Interviewer: This site on an SH3 domain-containing protein mixes exposed hydrophobic side chains with charges of both signs. How does an antibody Fv cover the greasy parts while giving partners to the polar groups it buries?

The target: MSTMYEDVDIENPDGVSGDGNDICDGLIGVVVNCLSLNIREKASVDSDVIAEAKALDELKIDMVNSNDDWYAVCTVAGIEGFCMKKFIAVRK

The starting Fv: VH: QITLKESGPTLVKPTQTLTLTCTVSGFSVENFSVNWIRQPPGKALEWLGVIFLLDVKEYNAAFMSRLTITKDNSKNQVVLTMNNMDPVDTATYYCARDTSRSESDAFLYWGQGTLVTVSS VL: DIQMTQSPSSLSASVGDRVTITCKASQDIENMLAWYQQKPGKAPKLLIYDASKRLTGVPDRFSGSGYGTDFTFTISSLQPEDIATYFCQQDFYIVATFGQGTKLEIK

Here is the predicted structure of the unmutated complex.
Amino acid sequence: MSTMYEDVDIENPDGVSGDGNDICDGLIGVVVNCLSLNIREKASVDSDVIAEAKALDELKIDMVNSNDDWYAVCTVAGIEGFCMKKFIAVRK
Amino acid sequence: QITLKESGPTLVKPTQTLTLTCTVSGFSVENFSVNWIRQPPGKALEWLGVIFLLDVKEYNAAFMSRLTITKDNSKNQVVLTMNNMDPVDTATYYCARDTSRSESDAFLYWGQGTLVTVSS
Amino acid sequence: DIQMTQSPSSLSASVGDRVTITCKASQDIENMLAWYQQKPGKAPKLLIYDASKRLTGVPDRFSGSGYGTDFTFTISSLQPEDIATYFCQQDFYIVATFGQGTKLEIK
């Protein structure tokens, strides 16, 4: 391993998010630096909270739909949403 | 009761390595992040770095070449190591814990700080 | 890095005055701004987080507002014990940055 993250299997179907073409590119993020992390419908603190993750939970990261400050993520339960990058450590 | 306390040398010579220890009680360093922040006399606070859960670390780019933060969960301690000290590094050094609230990382708990003077 | 520009750098006011301090971020930080009070020789004390949320136990004469890049901290009626340096801090990025501070003195 030469980096903190790894390429992951992109052909694997993920949760219930319908049939998105590039849903979750397979990177794994771990929730750090908070006890409870909001998963939001849009990449803004003004958008609705649609799920929560706990410290040390793993989330699949969709780098294609992420922006500078927010990861697009998939929860274990198959919820697709956004969380702030600052609370995520990318696992390699 | 949550407390943090910095300990280590108060006088360091130029080029020497500074090692400071933050001892905490009232929470486990295994479960909360601990930050190091310094304040040169009469100047703004400067964030140095943080150690997260799972020993994940982030450093301020201005210091990252000479800065190491480690922790010992069994002693409930976080250690700052800063190489190649210079008189401009004279400052009060604090360890601090953020709120660990979702989407808010303001620093709620601070140690009392320790003044480190770097001079011949 | 996000730069936090604070004004004024110092301020003299009388007991009972309304005091206003501003902080400008170099880029959009939504509401992710905190305000601190620091007395000489002491560690900073958090007063306000998320731009406007007062920490439990902080007197209600202290308030904050703002969103995006422009933020305001207000003391509605200055008290003698409010002599301190006040500064802002963004927590939008993991690399925290702080304003230079506003030294507040009583006339």

Designer: We can compare substitutions, each made on the current lead. Every structure and outcome here is computed, and none comes from an assay. Numbering is sequential along each chain; binder residues carry VH or VL, and the rest belong to the target.

Interviewer: Does leucine in place of VH Phe52, which rests against Val32 and Asn33, hurt or help binding?

Designer: It is predicted to help, and this variant becomes the current lead. Leucine keeps both contacts, and neighbouring VH Leu53 gains a backbone hydrogen bond with Val32. VH Ser102 settles against Leu37 and Asn38, while VH Glu103 leaves Phe87. The smaller side chain probably lets CDR-H2 sit closer.

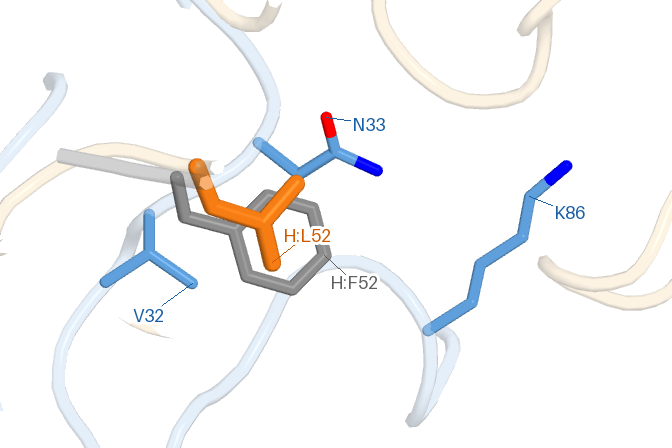
Leucine (orange) in place of VH Phe52 (gray), with target Val32, Asn33 and Lys86 in blue. Each close-up shows one of several predicted models, with close polar atoms joined by dashes; a bond that most other predictions lack is treated as absent in the text.

Interviewer: VH Phe32 lies against Leu35. How does methionine in its place look?

Designer: Unremarkable, with predicted binding about the same, so phenylalanine stays. Methionine also covers Leu35, suggesting that this contact needs no ring.

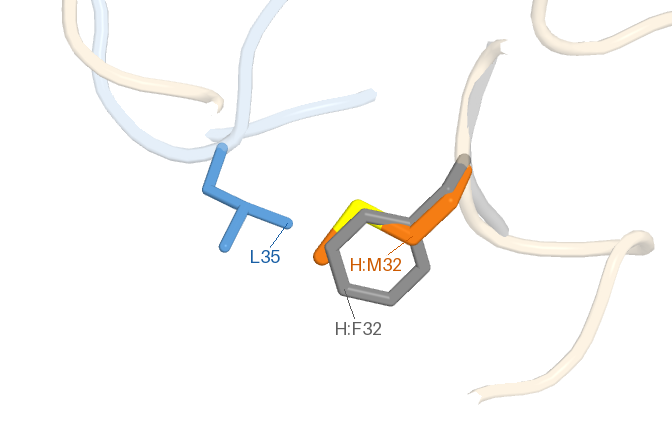
Methionine in place of VH Phe32, beside Leu35.

Interviewer: Good or bad for binding: aspartate in place of VH Leu54, which touches Leu56?

Designer: Very bad, by prediction, and no reliable bound arrangement emerges. A carboxylate on this hydrophobic patch would likely shed water with little compensation.

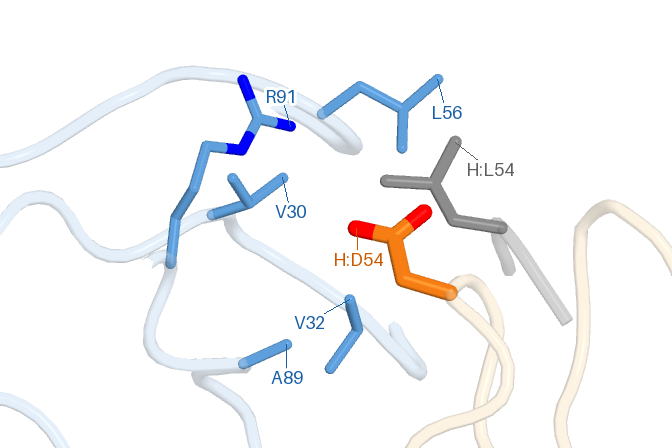
Aspartate in place of VH Leu54, near Val30, Val32 and Leu56.

Interviewer: VH aside, VL Asn31 only grazes Val45. Does tryptophan in its place gain or lose affinity?

Designer: It loses a great deal of predicted affinity, and the Fv's placement becomes uncertain. Losing so faint a contact hardly explains that; perhaps the indole has no room.

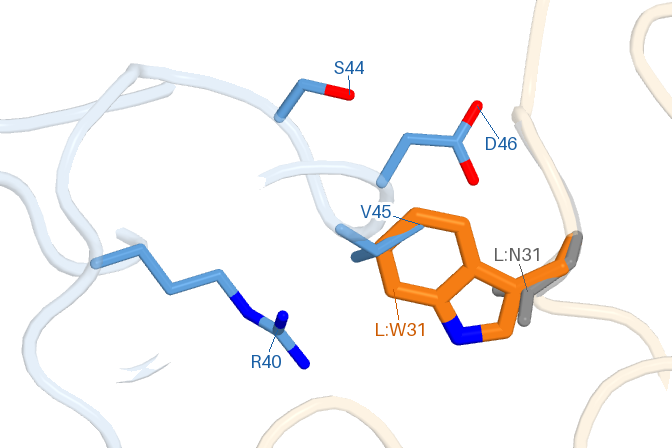
Tryptophan in place of VL Asn31, overlaid on the earlier pose near Ser44, Val45 and Asp46.

Interviewer: With glutamate in place of VL Phe92, which leans on Asp69 and Met84, does binding drop?

Designer: Yes, predicted binding drops steeply, leaving no trustworthy complex. The substitution probably uncovers Met84 and sets one negative charge beside another.

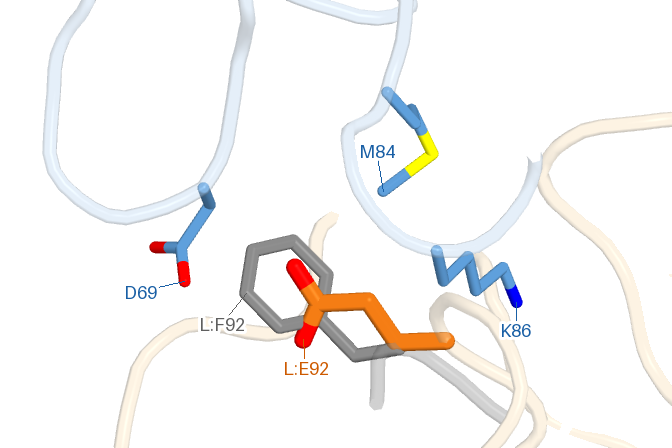
Glutamate in place of VL Phe92, overlaid on the earlier pose near Asp69, Met84 and Lys86.

Interviewer: In CDR-H3, VH Glu103 forms a salt bridge with Arg40, hydrogen-bonds to Asn38 and touches Met84. Does lysine in its place hurt or help?

Designer: It hurts badly in the prediction, which finds no convincing fit. Reversing the charge presumably turns attraction to Arg40 into repulsion.

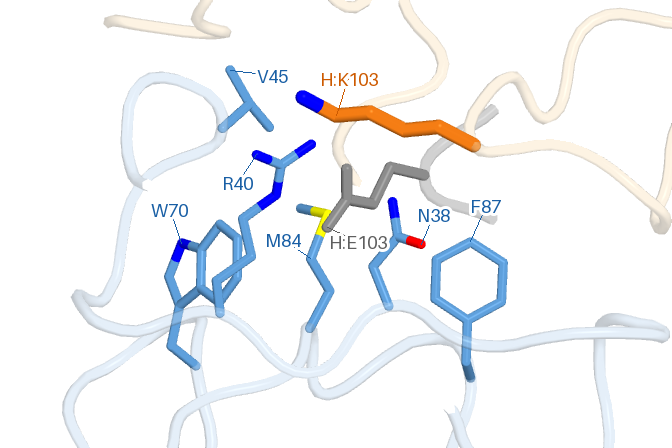
Lysine in place of VH Glu103, overlaid on the earlier pose near Asn38, Arg40 and Met84.

Interviewer: VH Ser102 hydrogen-bonds to the backbone of Ser36 and Asn38 and nestles against Leu37. How does isoleucine in its place look?

Designer: Poor; modelled binding deteriorates. Isoleucine only brushes Ser36 and Asn38. VH Ser100 loses its packing against Leu35, and VH Glu103 trades Met84 for Phe87, though VH Asp105 gains a hydrogen bond to Asn33. The branched side chain likely holds the loop off the target's backbone.

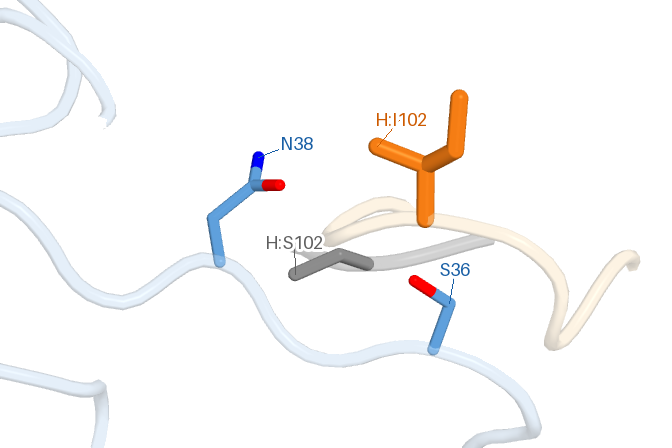
Isoleucine in place of VH Ser102, near Ser36 and Asn38, with the earlier binder overlaid on the new pose.

Interviewer: VH Asp105 makes a salt bridge with Lys86 and lies against it and Phe87. Is threonine in its place good or bad?

Designer: Good, by prediction, and it joins the current lead. Threonine still touches both and hydrogen-bonds to Lys86, as the backbone of VH Glu103 now does. Some packing fades, between VH Ser102 and Asn38 and between VL Met32 and Met84. A neutral side chain may be cheaper to bury beside Phe87, outweighing the lost salt bridge.

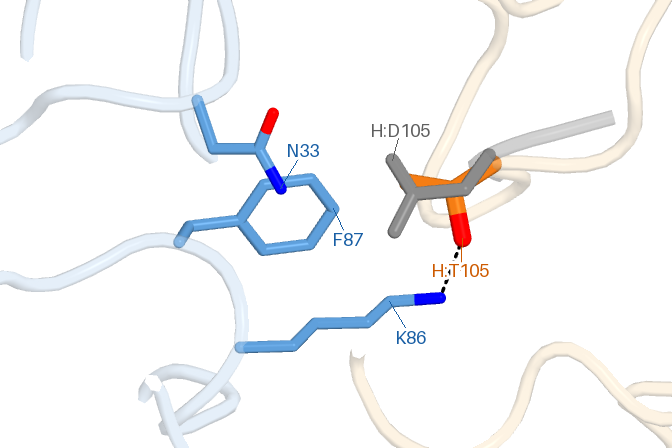
Threonine in place of VH Asp105, with Asn33, Lys86 and Phe87.

Interviewer: VL Glu30 hydrogen-bonds to Ser44, Trp70 and the backbone of Val45. Does aspartate in its place gain or lose affinity?

Designer: It loses predicted affinity. Aspartate touches Val45 but makes none of those bonds. Contacts regained elsewhere, VL Met32 with Met84 and VL Tyr93 with Asp69, do not compensate. Since the charge is unchanged, reach seems to matter.

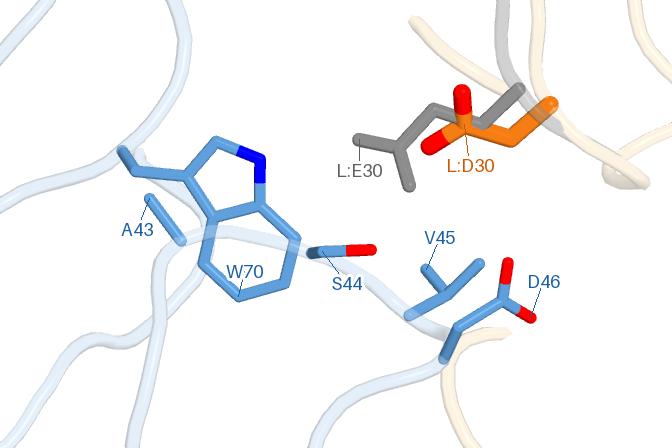
Aspartate in place of VL Glu30, with Ser44, Val45 and Trp70.

Interviewer: Take tryptophan in place of VL Asp91, whose backbone hydrogen-bonds to Lys86. Does binding drop?

Designer: Yes, it is expected to drop sharply, and the docking becomes unreliable. Tryptophan has the same backbone, so added bulk or lost negative charge near Lys86 may be responsible.

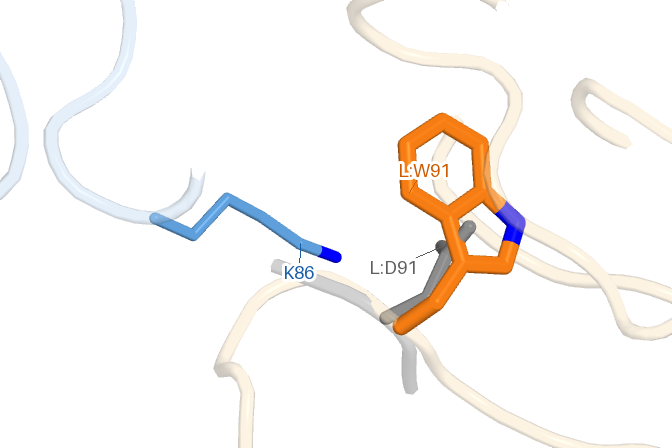
Tryptophan in place of VL Asp91, beside Lys86.

Interviewer: VH Glu103 now meets Asn38, Arg40, Met84, Lys86 and Phe87. Does aspartate in its place hurt or help?

Designer: It hurts predicted binding. Aspartate holds no lasting contact, although VH Ser102 and VL Met32 pick some up. One methylene shorter, it apparently cannot reach Arg40.

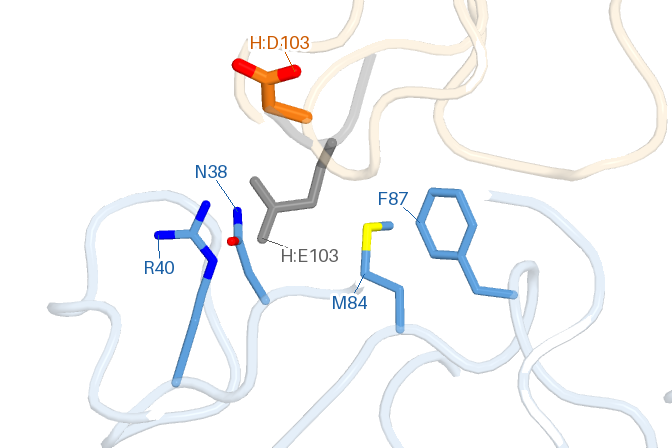
Aspartate in place of VH Glu103, with Asn38, Arg40, Met84 and Phe87.

Interviewer: How does proline look in place of VH Leu52, which covers Val32 and Asn33?

Designer: Very poor; computed binding deteriorates greatly. Proline keeps only Asn33, and the backbone bond from VH Leu53 to Val32 disappears, despite VL gaining contacts with Met84 and Asp69. Proline's constrained backbone probably distorts CDR-H2.

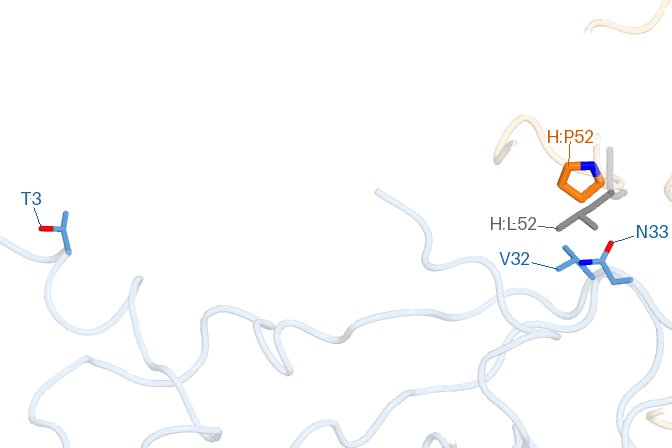
Proline in place of VH Leu52, with Thr3, Val32 and Asn33.

Interviewer: Good or bad: leucine in place of VH Glu103, the partner of Arg40 and Asn38?

Designer: Very bad in the prediction, with no dependable binding mode. Leucine offers hydrocarbon but no salt bridge or side-chain hydrogen bond. Together with lysine and aspartate, it suggests that this position needs both negative charge and length.

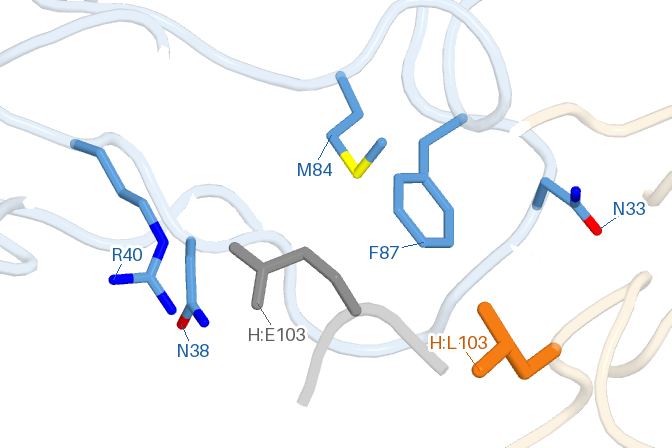
Leucine in place of VH Glu103, overlaid on the earlier pose near Asn38, Arg40 and Phe87.

Interviewer: VL Met32 lightly touches Val45, Met84 and Lys86. Does tyrosine in its place gain or lose affinity?

Designer: It loses heavily in predicted affinity, and no clear pose remains. A rigid ring may not fit a gap that flexible methionine can.

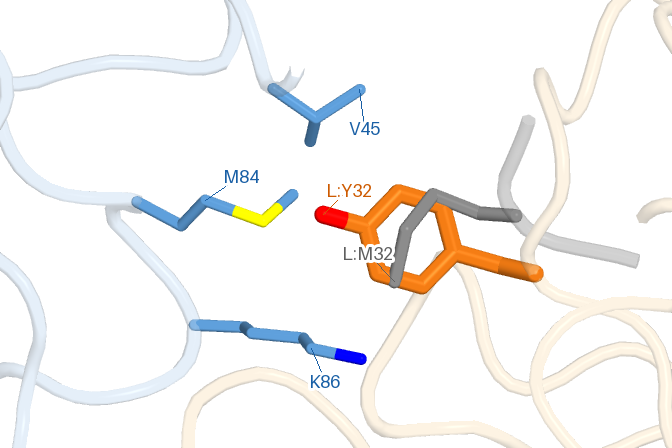
Tyrosine in place of VL Met32, with Val45, Met84 and Lys86.

Interviewer: In the current lead, VL Tyr93 rests on Met1. With tryptophan in its place, does binding drop?

Designer: No, predicted binding holds about steady, and the lead is unchanged. Tryptophan hydrogen-bonds to Asp69 instead of touching Met1, apparently an even trade.

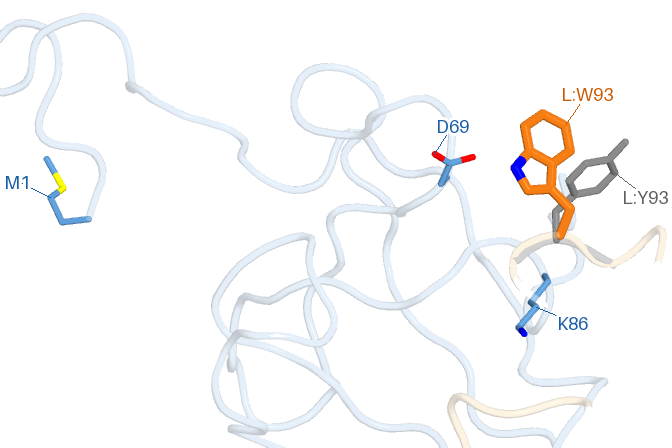
Tryptophan in place of VL Tyr93, with Met1, Asp69 and Lys86.

Interviewer: Does leucine in place of VH Glu58, which just skims Met4, hurt or help?

Designer: This step hurts modelled binding. Leucine finds no stable partner, the Fv shifts, and VL Met32 meets Met84. The contacts do not explain the loss.

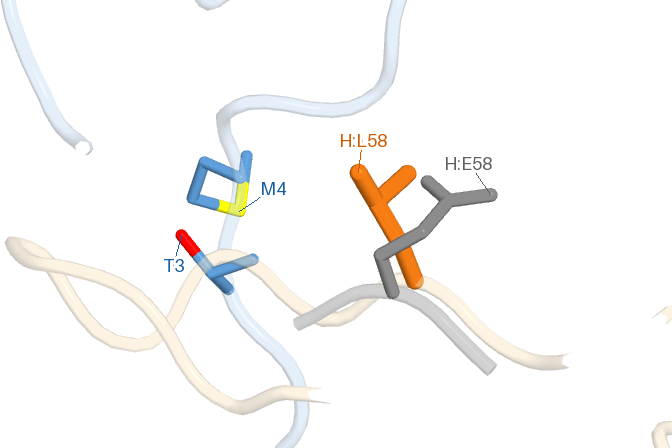
Leucine in place of VH Glu58, near Thr3 and Met4.

Interviewer: How does arginine look in place of VL Tyr93, the residue against Met1?

Designer: Promising: predicted binding improves, and arginine enters the current lead. It forms a salt bridge with Asp69. Tryptophan's neutral hydrogen bond to that residue brings no clear gain, so the complementary charge probably makes the difference.

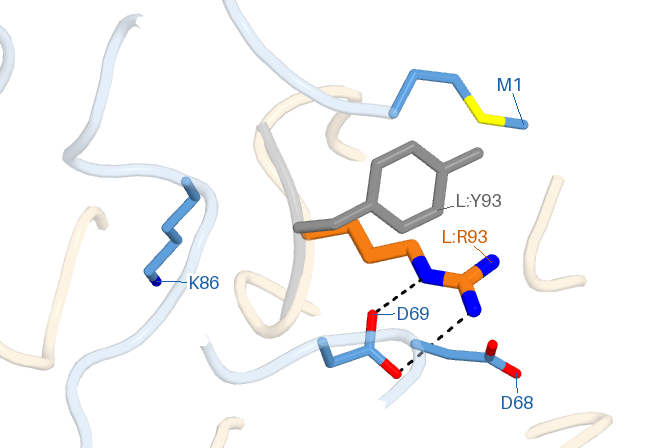
Arginine in place of VL Tyr93, with Met1, Asp68 and Asp69.

Interviewer: Good or bad: tyrosine in place of VH Phe32, over Leu35?

Designer: Neither, by prediction, so phenylalanine stays. Tyrosine covers Leu35 too, and its hydroxyl appears to add nothing.

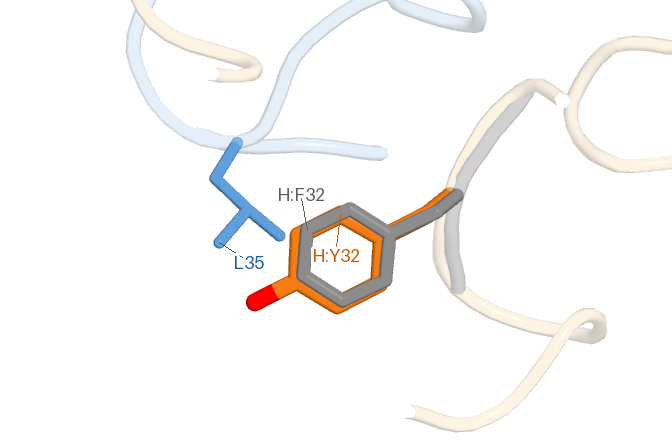
Tyrosine in place of VH Phe32, beside Leu35.

Interviewer: Which design ranks highest across these steps?

Designer: The one with leucine in place of VH Phe52, threonine in place of VH Asp105 and arginine in place of VL Tyr93. It is predicted to bind far better than the start, with a confidently modelled interface.

Its sequence: VH: QITLKESGPTLVKPTQTLTLTCTVSGFSVENFSVNWIRQPPGKALEWLGVILLLDVKEYNAAFMSRLTITKDNSKNQVVLTMNNMDPVDTATYYCARDTSRSESTAFLYWGQGTLVTVSS VL: DIQMTQSPSSLSASVGDRVTITCKASQDIENMLAWYQQKPGKAPKLLIYDASKRLTGVPDRFSGSGYGTDFTFTISSLQPEDIATYFCQQDFRIVATFGQGTKLEIK

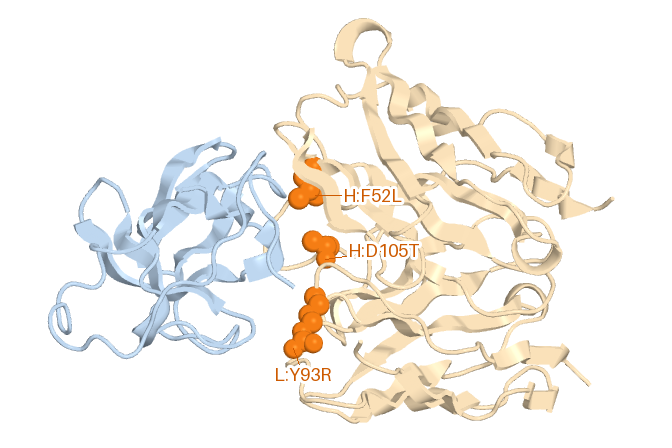
The whole complex, with the target pale blue, the binder pale orange and side chains that differ from the start as orange spheres.

Interviewer: So what does this target want from a binder?

Designer: The predictions favor a close-fitting CDR-H3. VH Ser100 and a small VH Ser102 pair with the target's backbone at Leu35 and Ser36, VH Glu103 reaches Arg40 and Asn38, and neutral, polar VH Thr105 sits by Lys86 and Phe87.

Over Val32 and Leu56 they favor the leucines at VH 52 to 54, while phenylalanine, methionine or tyrosine at VH 32 serves about equally against Leu35. On the other chain, they favor the reach of VL Glu30 toward Ser44 and Trp70, VL Asp91 by Lys86, hydrophobic VL Phe92 on Met84, and positive VL Arg93 opposite Asp69.

They argue against shortening VH Glu103 or VL Glu30, removing the negative charge facing Arg40, putting acids at VH 54 or VL 92, and placing proline at VH 52. Even lightly engaged positions call for care: large rings at VL 31 and VL 32, and leucine at VH 58, all weaken predicted binding.